# Mutational analysis of a nanobody designed against a flagellar protein

The starting design was a 122-residue nanobody (VHH) directed at a flagellar protein from Planctomycetota. Structures and outcomes alike came from computational prediction of the interface, and none was measured. Residues are numbered sequentially along each chain, without an antibody numbering scheme.

Target sequence: MIKLTRLGGEPFVLNAELIRYVEANPDTFITLTNGDRIVVQEKTDVVVDRVIEYHQRKNLLPPGFARPDTGEK

Starting nanobody: QVQLQESGGGLVQAGGSLRLSCAVSGSSIIDIYTGWYRQAPGKQREFVASIDRRGELQYRDSVKGRFTISRDNAKNTVYLQMNSLKPEDTAVYYCNAIERSESSPYSDERYWGQGTQVTVSS

Structure prediction before any mutation:
């Protein structure tokens, strides 16, 4: 989930995995996989950076995660 | 459907002033984002000024201190007061509105007016 702000000023949280593409025209448009379009205050670079941060956090192992199986039979 | 009608453009000498008006119908201006954008020939449309739903104002850096966006809620009209005009301000000025889609409540619908020409002579 990434935090964004609609162009109208309302904060919201978006599942970054639903983003199909991001473009400037001239405001930042986020097109979702279902075809919905959201116009946000953040610049395209900021949206990209937050998506990168999301993926970095997503790759952290949960507590109690077993070590990778390196000796699979 | 939101409809936007701009007026107030014209020819003015550098250092002069103009006031643009955007009459809005189909929605109340206090419930939507409204803004002014401009496009010079051969260039991309660019942001100038806006009022969000909270009443917060934003300006392009190059117009800060010279342009003032405002609204008259009783007339459902958005204004752009342009002072100390420069030749580089020459463009077609567009009123813009954004509201939530009725059919997809997380989706935005963007509306443009027809534009009004502003020409600043040196």
């Amino acid at each position: 989930m990434i935090k964004l702000t609609r162009l109208g000023g309302e904060p919201f949280v978006l599942n970054a995995e639903l983003i199909r593409y991001v473009e400037a025209n001239p405001d930042t448009f986020i097109t979702l996989t279902n075809g919905d379009r959201i116009v946000v205050q953040e610049k395209t670079d900021v949206v990209v950076d937050r998506v990168i941060e999301y993926h970095q956090r997503k790759n952290l192992l949960p507590p109690g995660f077993a070590r990778p199986d390196t000796g699979e039979k | 459907q939101v409809q936007l009608q701009e007026s107030g453009g014209g020819l003015v000498q550098a250092g002069g002033s103009l006031r643009l008006s955007c009459a809005v119908s189909g929605s109340s201006i206090i419930d939507i984002y409204t803004g002014w954008y401009r496009q010079a020939p051969g260039k991309q449309r660019e942001f100038v000024a806006s009022i969000d739903r909270r009443g917060e104002l934003q300006y392009r850096d190059s117009v800060k201190g010279r342009f003032t966006i405002s609204r008259d809620n009783a007339k459902n009209t958005v204004y752009l007061q342009m002072n100390s005009l420069k030749p580089e301000d020459t463009a077609v000025y567009y009123c813009n509105a954004i509201e939530r889609s009725e059919s997809s409540p997380y989706s935005d619908e963007r509306y443009w007016g027809q534009g009004t020409q502003v020409t600043v002579s040196s």

In the starting model, CDR3 lay along target strand residues Asp36 to Val39. Binder Asp108 paired backbone to backbone with Arg37 and formed a salt bridge to Arg6, while binder Arg110 and framework Tyr37 met the target loop around Asp27. CDR1 and CDR2 covered the target segment from Leu7 to Glu10. Each candidate was made from the best design so far, the incumbent, and compared with it.

## 1. R53H

R53H brought no appreciable predicted change from the incumbent, which was retained. Arg53, in CDR2, had formed a backbone hydrogen bond with target Gly8 and a salt bridge with Glu10. Histidine is shorter and mostly neutral, but the candidate could not be placed reliably, so why the exchange cost so little remained unclear.

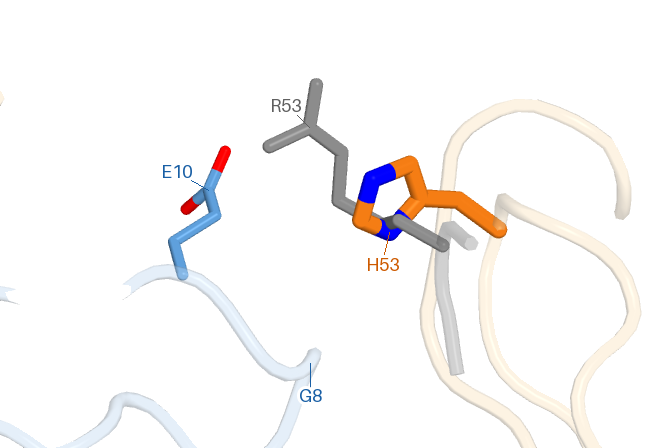
R53H near target Gly8 and Glu10, with the old side chain gray, the new one orange and target residues blue. Only one of the repeated predictions is pictured each time, with dashes for its possible hydrogen bonds; the discussion ignores those that don't recur across predictions.

## 2. Y33R and S107H

Y33R with S107H was computed to be detrimental. In CDR1, Tyr33 had rested against target Leu7 and Gly8. In CDR3, Ser107 had touched target Asp36 and hydrogen-bonded to the Arg37 backbone. The pair added a charge at one site and bulk at the other, but without a dependable model neither could be blamed.

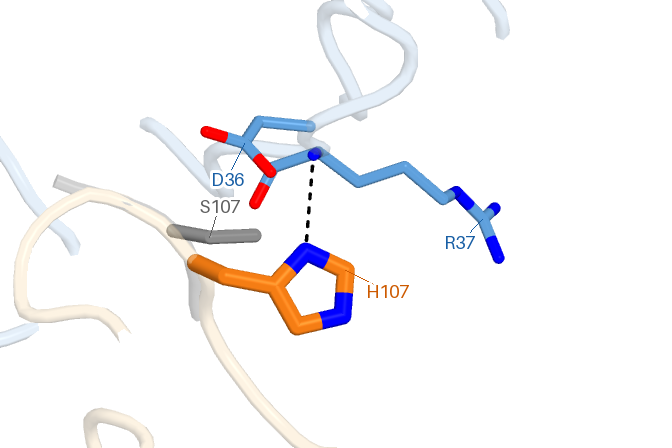
S107H beside target Asp36 and Arg37.

## 3. Y33N and R110K

The Y33N, R110K candidate was predicted to bind more weakly than the incumbent. Arg110, in CDR3, had bonded to the target Asn25 backbone, paired with Asp27 and leaned on Phe29. Lysine keeps the charge but lacks the flat, multiply bonding guanidinium group, and asparagine offers Leu7 less surface than tyrosine. Either could have mattered, though the binding geometry was unresolved.

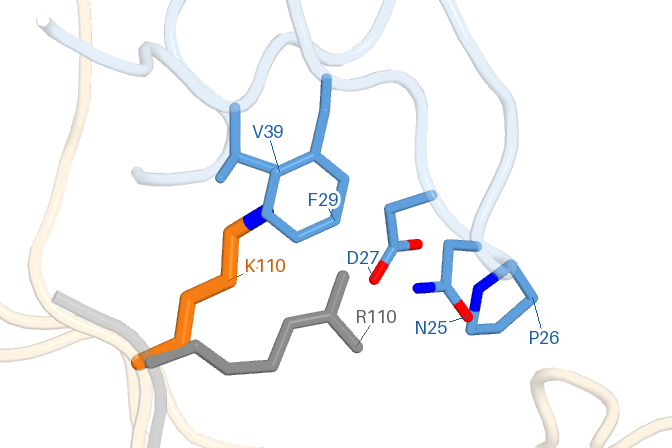
R110K, overlaid on the earlier pose, near target Asn25, Asp27 and Phe29.

## 4. R100S, Y106F and D108L

Given R100S, Y106F and D108L, all in CDR3, binding was expected to fall short of the incumbent's. All three original residues had met target Arg6: Arg100 as a nearby like charge, Tyr106 through a backbone hydrogen bond and Asp108 through its salt bridge. The placement was uncertain, but losing that bridge may have outweighed any relief from repulsion.

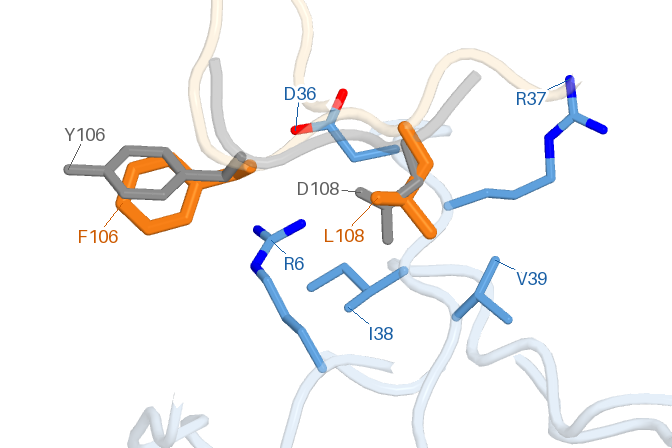
D108L and Y106F, overlaid on the earlier pose, with target Arg6 and Asp36 to Val39.

## 5. S107N and E109Y

S107N with E109Y was a predicted regression. Asparagine enlarged the CDR3 residue lying against target Asp36, while tyrosine replaced a nearby glutamate that had made no consistent target contact. No clear pose emerged, and the earlier contacts did not explain the decline.

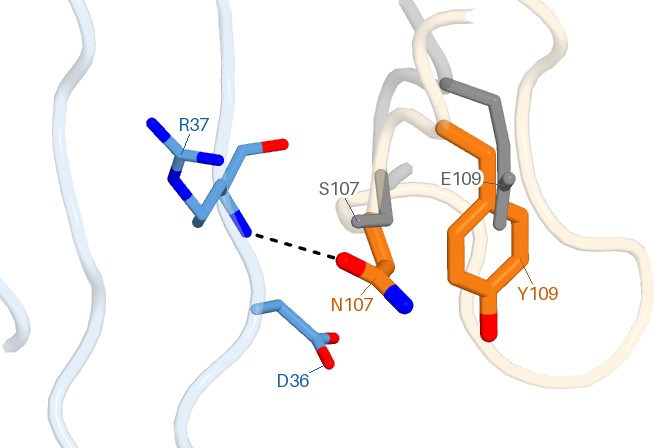
S107N and E109Y with target Asp36 and Arg37.

## 6. Y33W, D52P and I98M

The computed verdict on Y33W, D52P and I98M was unfavorable. Tyr33 and CDR2 Asp52 had both lain against target Gly8, and CDR3 Ile98 had packed against Leu7 and Val39. A larger ring, a backbone-constraining proline or a more flexible methionine could each have disturbed this fit; the model was too uncertain to distinguish them.

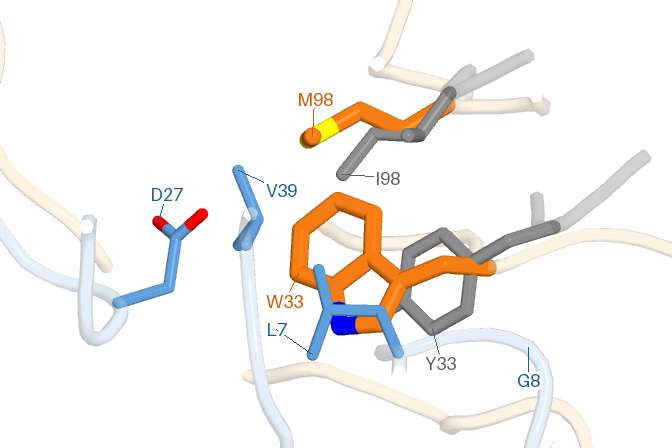
I98M and Y33W near target Leu7, Gly8, Asp27 and Val39.

## 7. Y33F and D108P

Set against the incumbent, the Y33F, D108P candidate was a weaker predicted binder. Phenylalanine removed only a hydroxyl from the ring beside target Leu7. Proline removed both the charge that had engaged Arg6 and the backbone NH available for strand pairing at Arg37. It was therefore the likelier cause, although no reliable structure confirmed this.

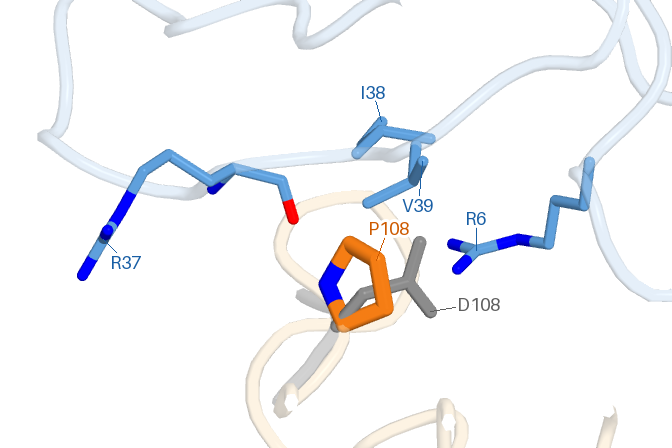
D108P, overlaid on the earlier pose, near target Arg6, Arg37 and Val39.

## 8. D52T, I98M and R100W

With D52T, I98M and R100W, the candidate was expected to trail the incumbent. These mutations altered the residues facing target Gly8, Leu7 and Val39, and Arg6, respectively. Tryptophan eliminated a like charge beside Arg6 but introduced considerable bulk. The complex was poorly defined, leaving the cause open.

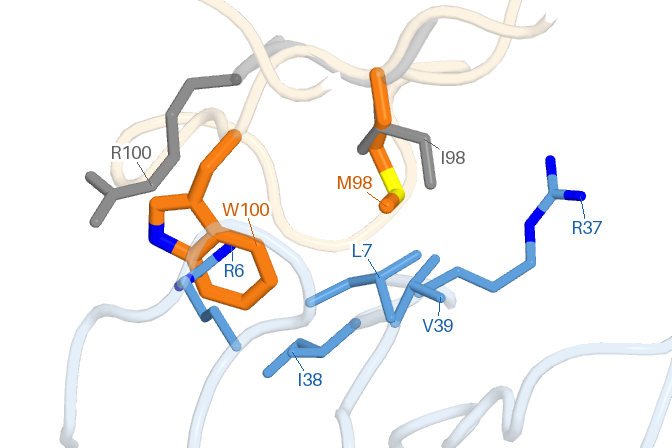
R100W and I98M, overlaid on the earlier pose, near target Arg6, Leu7 and Val39.

## 9. D52Q and D108T

D52Q with D108T marked a step back in predicted binding. Glutamine lengthened the side chain at target Gly8. Threonine suits a strand but cannot form a salt bridge with target Arg6, which may have contributed, though the candidate's contacts could not be established.

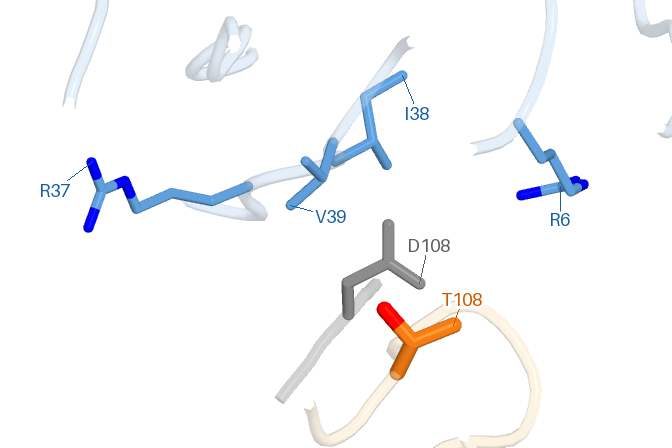
D108T near target Arg6, Arg37 and Val39.

## 10. Y106F

Y106F alone was computed to be essentially inconsequential, and the incumbent stood. Phe106 kept the backbone hydrogen bond to target Arg6 and added packing against Ile38. The hydroxyl thus appeared dispensable, suggesting that the decline in candidate 4 involved R100S or D108L.

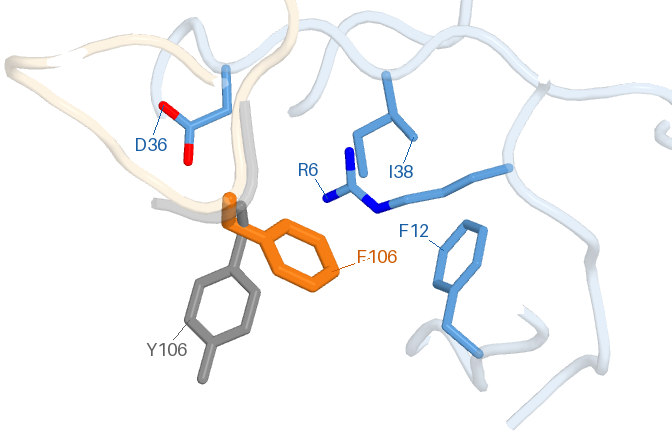
Y106F among target Arg6, Phe12, Asp36 and Ile38.

## 11. I98T and R110K

The I98T, R110K candidate was modelled as a poorer binder than the incumbent. Threonine put a smaller, polar group where isoleucine had met the hydrophobic target residues Leu7 and Val39. Lysine again replaced the arginine at target Asp27. R110K had now appeared in two unfavorable, ill-defined complexes, but never alone.

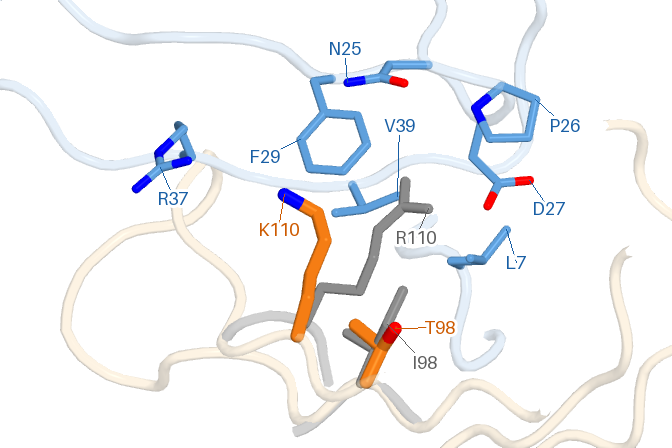
R110K and I98T, overlaid on the earlier pose, near target Leu7, Asp27, Phe29 and Val39.

## 12. Y33R and R110Y

Given Y33R and R110Y, the candidate was expected to surpass the incumbent, and both mutations were carried forward. Arg33 preserved the packing against target Leu7 and Gly8. Tyr110 gave up the salt bridge and the bond to Asn25, but hydrogen-bonded to Asp27 and packed against Asp27, Phe29 and Val39. Binder Asp52 meanwhile eased away from Gly8.

A ring with a polar tip plausibly suited this partly hydrophobic, partly acidic patch, although the two mutations were not separated. The result also showed that arginine at position 33, present in candidate 2, could be accommodated.

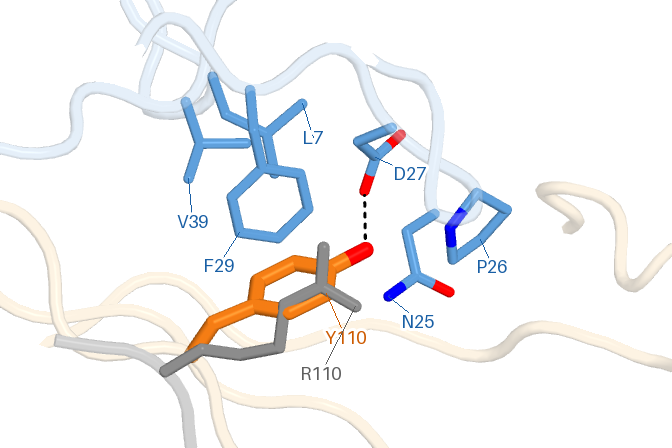
R110Y near target Asn25, Asp27, Phe29 and Val39.

## 13. R100Y and D108E

R100Y with D108E produced a large predicted regression from the new incumbent. Tyrosine placed a ring where Arg100 had met target Arg6. Glutamate preserved the charge of Asp108 but added a methylene, possibly misaligning the salt bridge beside the strand pairing. With no trustworthy pose, either mutation could have been responsible.

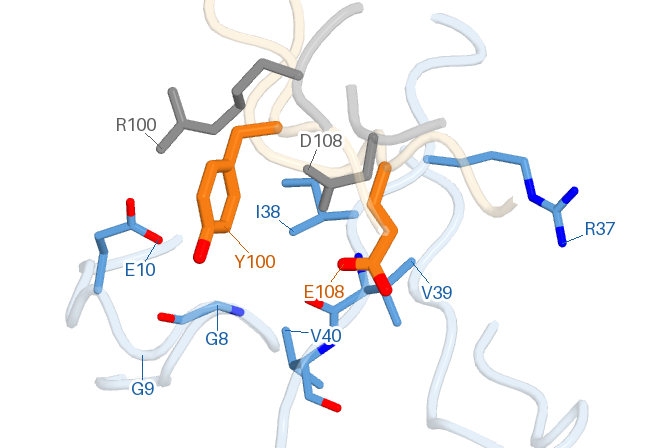
D108E and R100Y, overlaid on the earlier pose, with target Gly8 to Glu10 and Arg37 to Val40.

## 14. I30T, D52N and R100Q

The combination of I30T, D52N and R100Q was computed to be strongly detrimental. Ile30, in CDR1, had made no persistent target contact, Asp52 had only grazed target Gly8, and Arg100 had sat against Arg6. The candidate lacked a well-defined placement, and these modest contacts did not account for so large a loss.

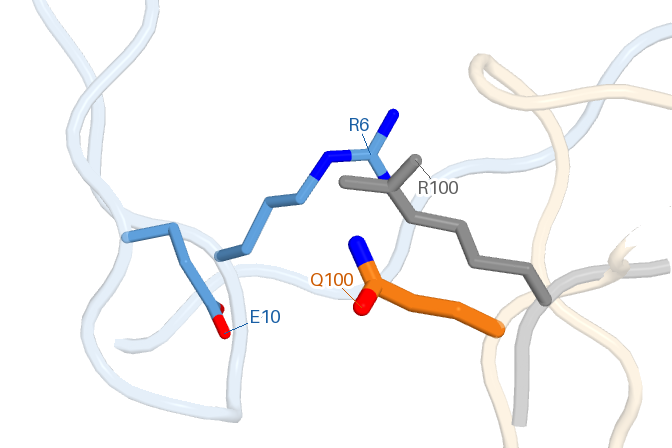
R100Q near target Arg6 and Glu10.

## 15. R100Q, Y106W and S107H

The R100Q, Y106W, S107H candidate was a stronger predicted binder and became the incumbent. Gln100 still packed against target Arg6, now without charge repulsion. Trp106 spread across Arg6, Phe12 and Ile38, and the backbone hydrogen bond to Arg6 passed to binder Pro105. His107 lacked serine's hydrogen bond to Asp36, but kept the packing there and the bond to the Arg37 backbone.

Broader aromatic packing and reduced repulsion were plausible contributors, though neither was isolated. R100Q and S107H had each appeared in an unfavorable candidate, so their value may have depended on the accompanying residues.

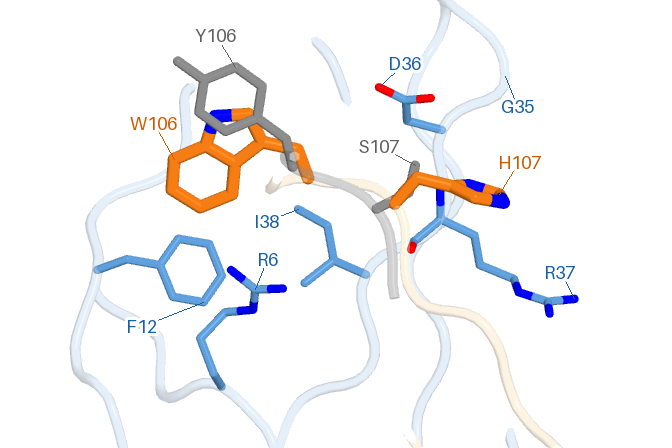
Y106W and S107H among target Arg6, Phe12, Asp36, Arg37 and Ile38.

## 16. D52N

With D52N alone, the candidate was expected to outperform the incumbent, and it was adopted. Asp52 had again been resting against target Gly8; Asn52 kept that contact and added a hydrogen bond to the glycine's backbone. Unlike a carboxylate, an amide can donate to a backbone carbonyl, which probably explained the gain.

Because D52N and R100Q were now both accommodated, the loss in candidate 14 may have arisen from I30T or from the different sequence background.

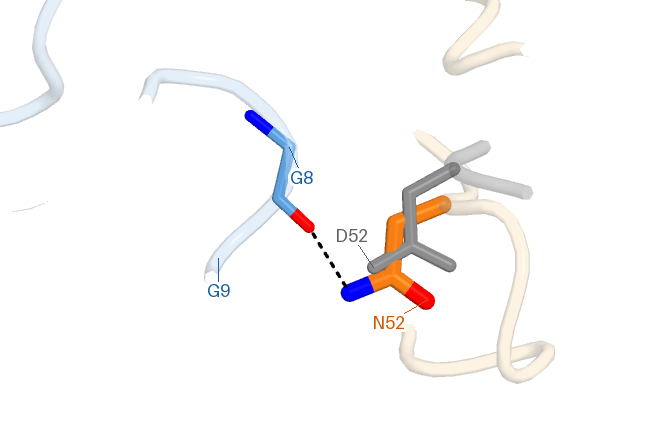
D52N beside target Gly8 and Gly9.

## Final design and interface requirements

Candidate 16 was the best overall, carrying Y33R, D52N, R100Q, Y106W, S107H and R110Y. Its predicted binding was far better than that of the starting design, and its interface was modelled with moderate confidence.

Final nanobody: QVQLQESGGGLVQAGGSLRLSCAVSGSSIIDIRTGWYRQAPGKQREFVASINRRGELQYRDSVKGRFTISRDNAKNTVYLQMNSLKPEDTAVYYCNAIEQSESSPWHDEYYWGQGTQVTVSS

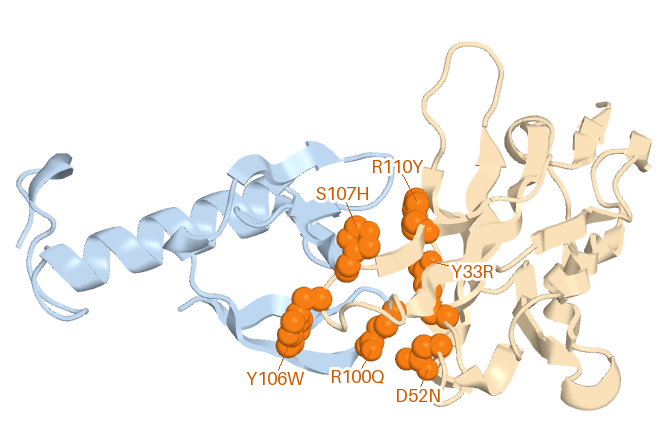
The final complex, with the target pale blue, the binder pale orange and side chains that differ from the start as orange spheres.

The predictions favored a CDR3 anchored by Asp108, which paired with the target strand at Arg37 and formed a salt bridge to Arg6. Around it, they favored neutral glutamine at 100 beside Arg6, a large aromatic at 106 over Phe12 and Ile38, and tyrosine at 110 reaching Asp27, Phe29 and Val39, each adopted in combination with other mutations. Binder Tyr37 and Trp112 also contacted the target loop at Pro26. At target Leu7 and Gly8, the preferred arrangement was hydrophobic Ile98, a long side chain at 33 and an amide at 52, the only gain traced to a single mutation.

The predictions argued against replacing Asp108, even with glutamate. They also disfavored methionine or threonine at 98, lysine at 110 and aromatic residues at 100. These cautions remained provisional, since each of those mutations was tested only alongside others.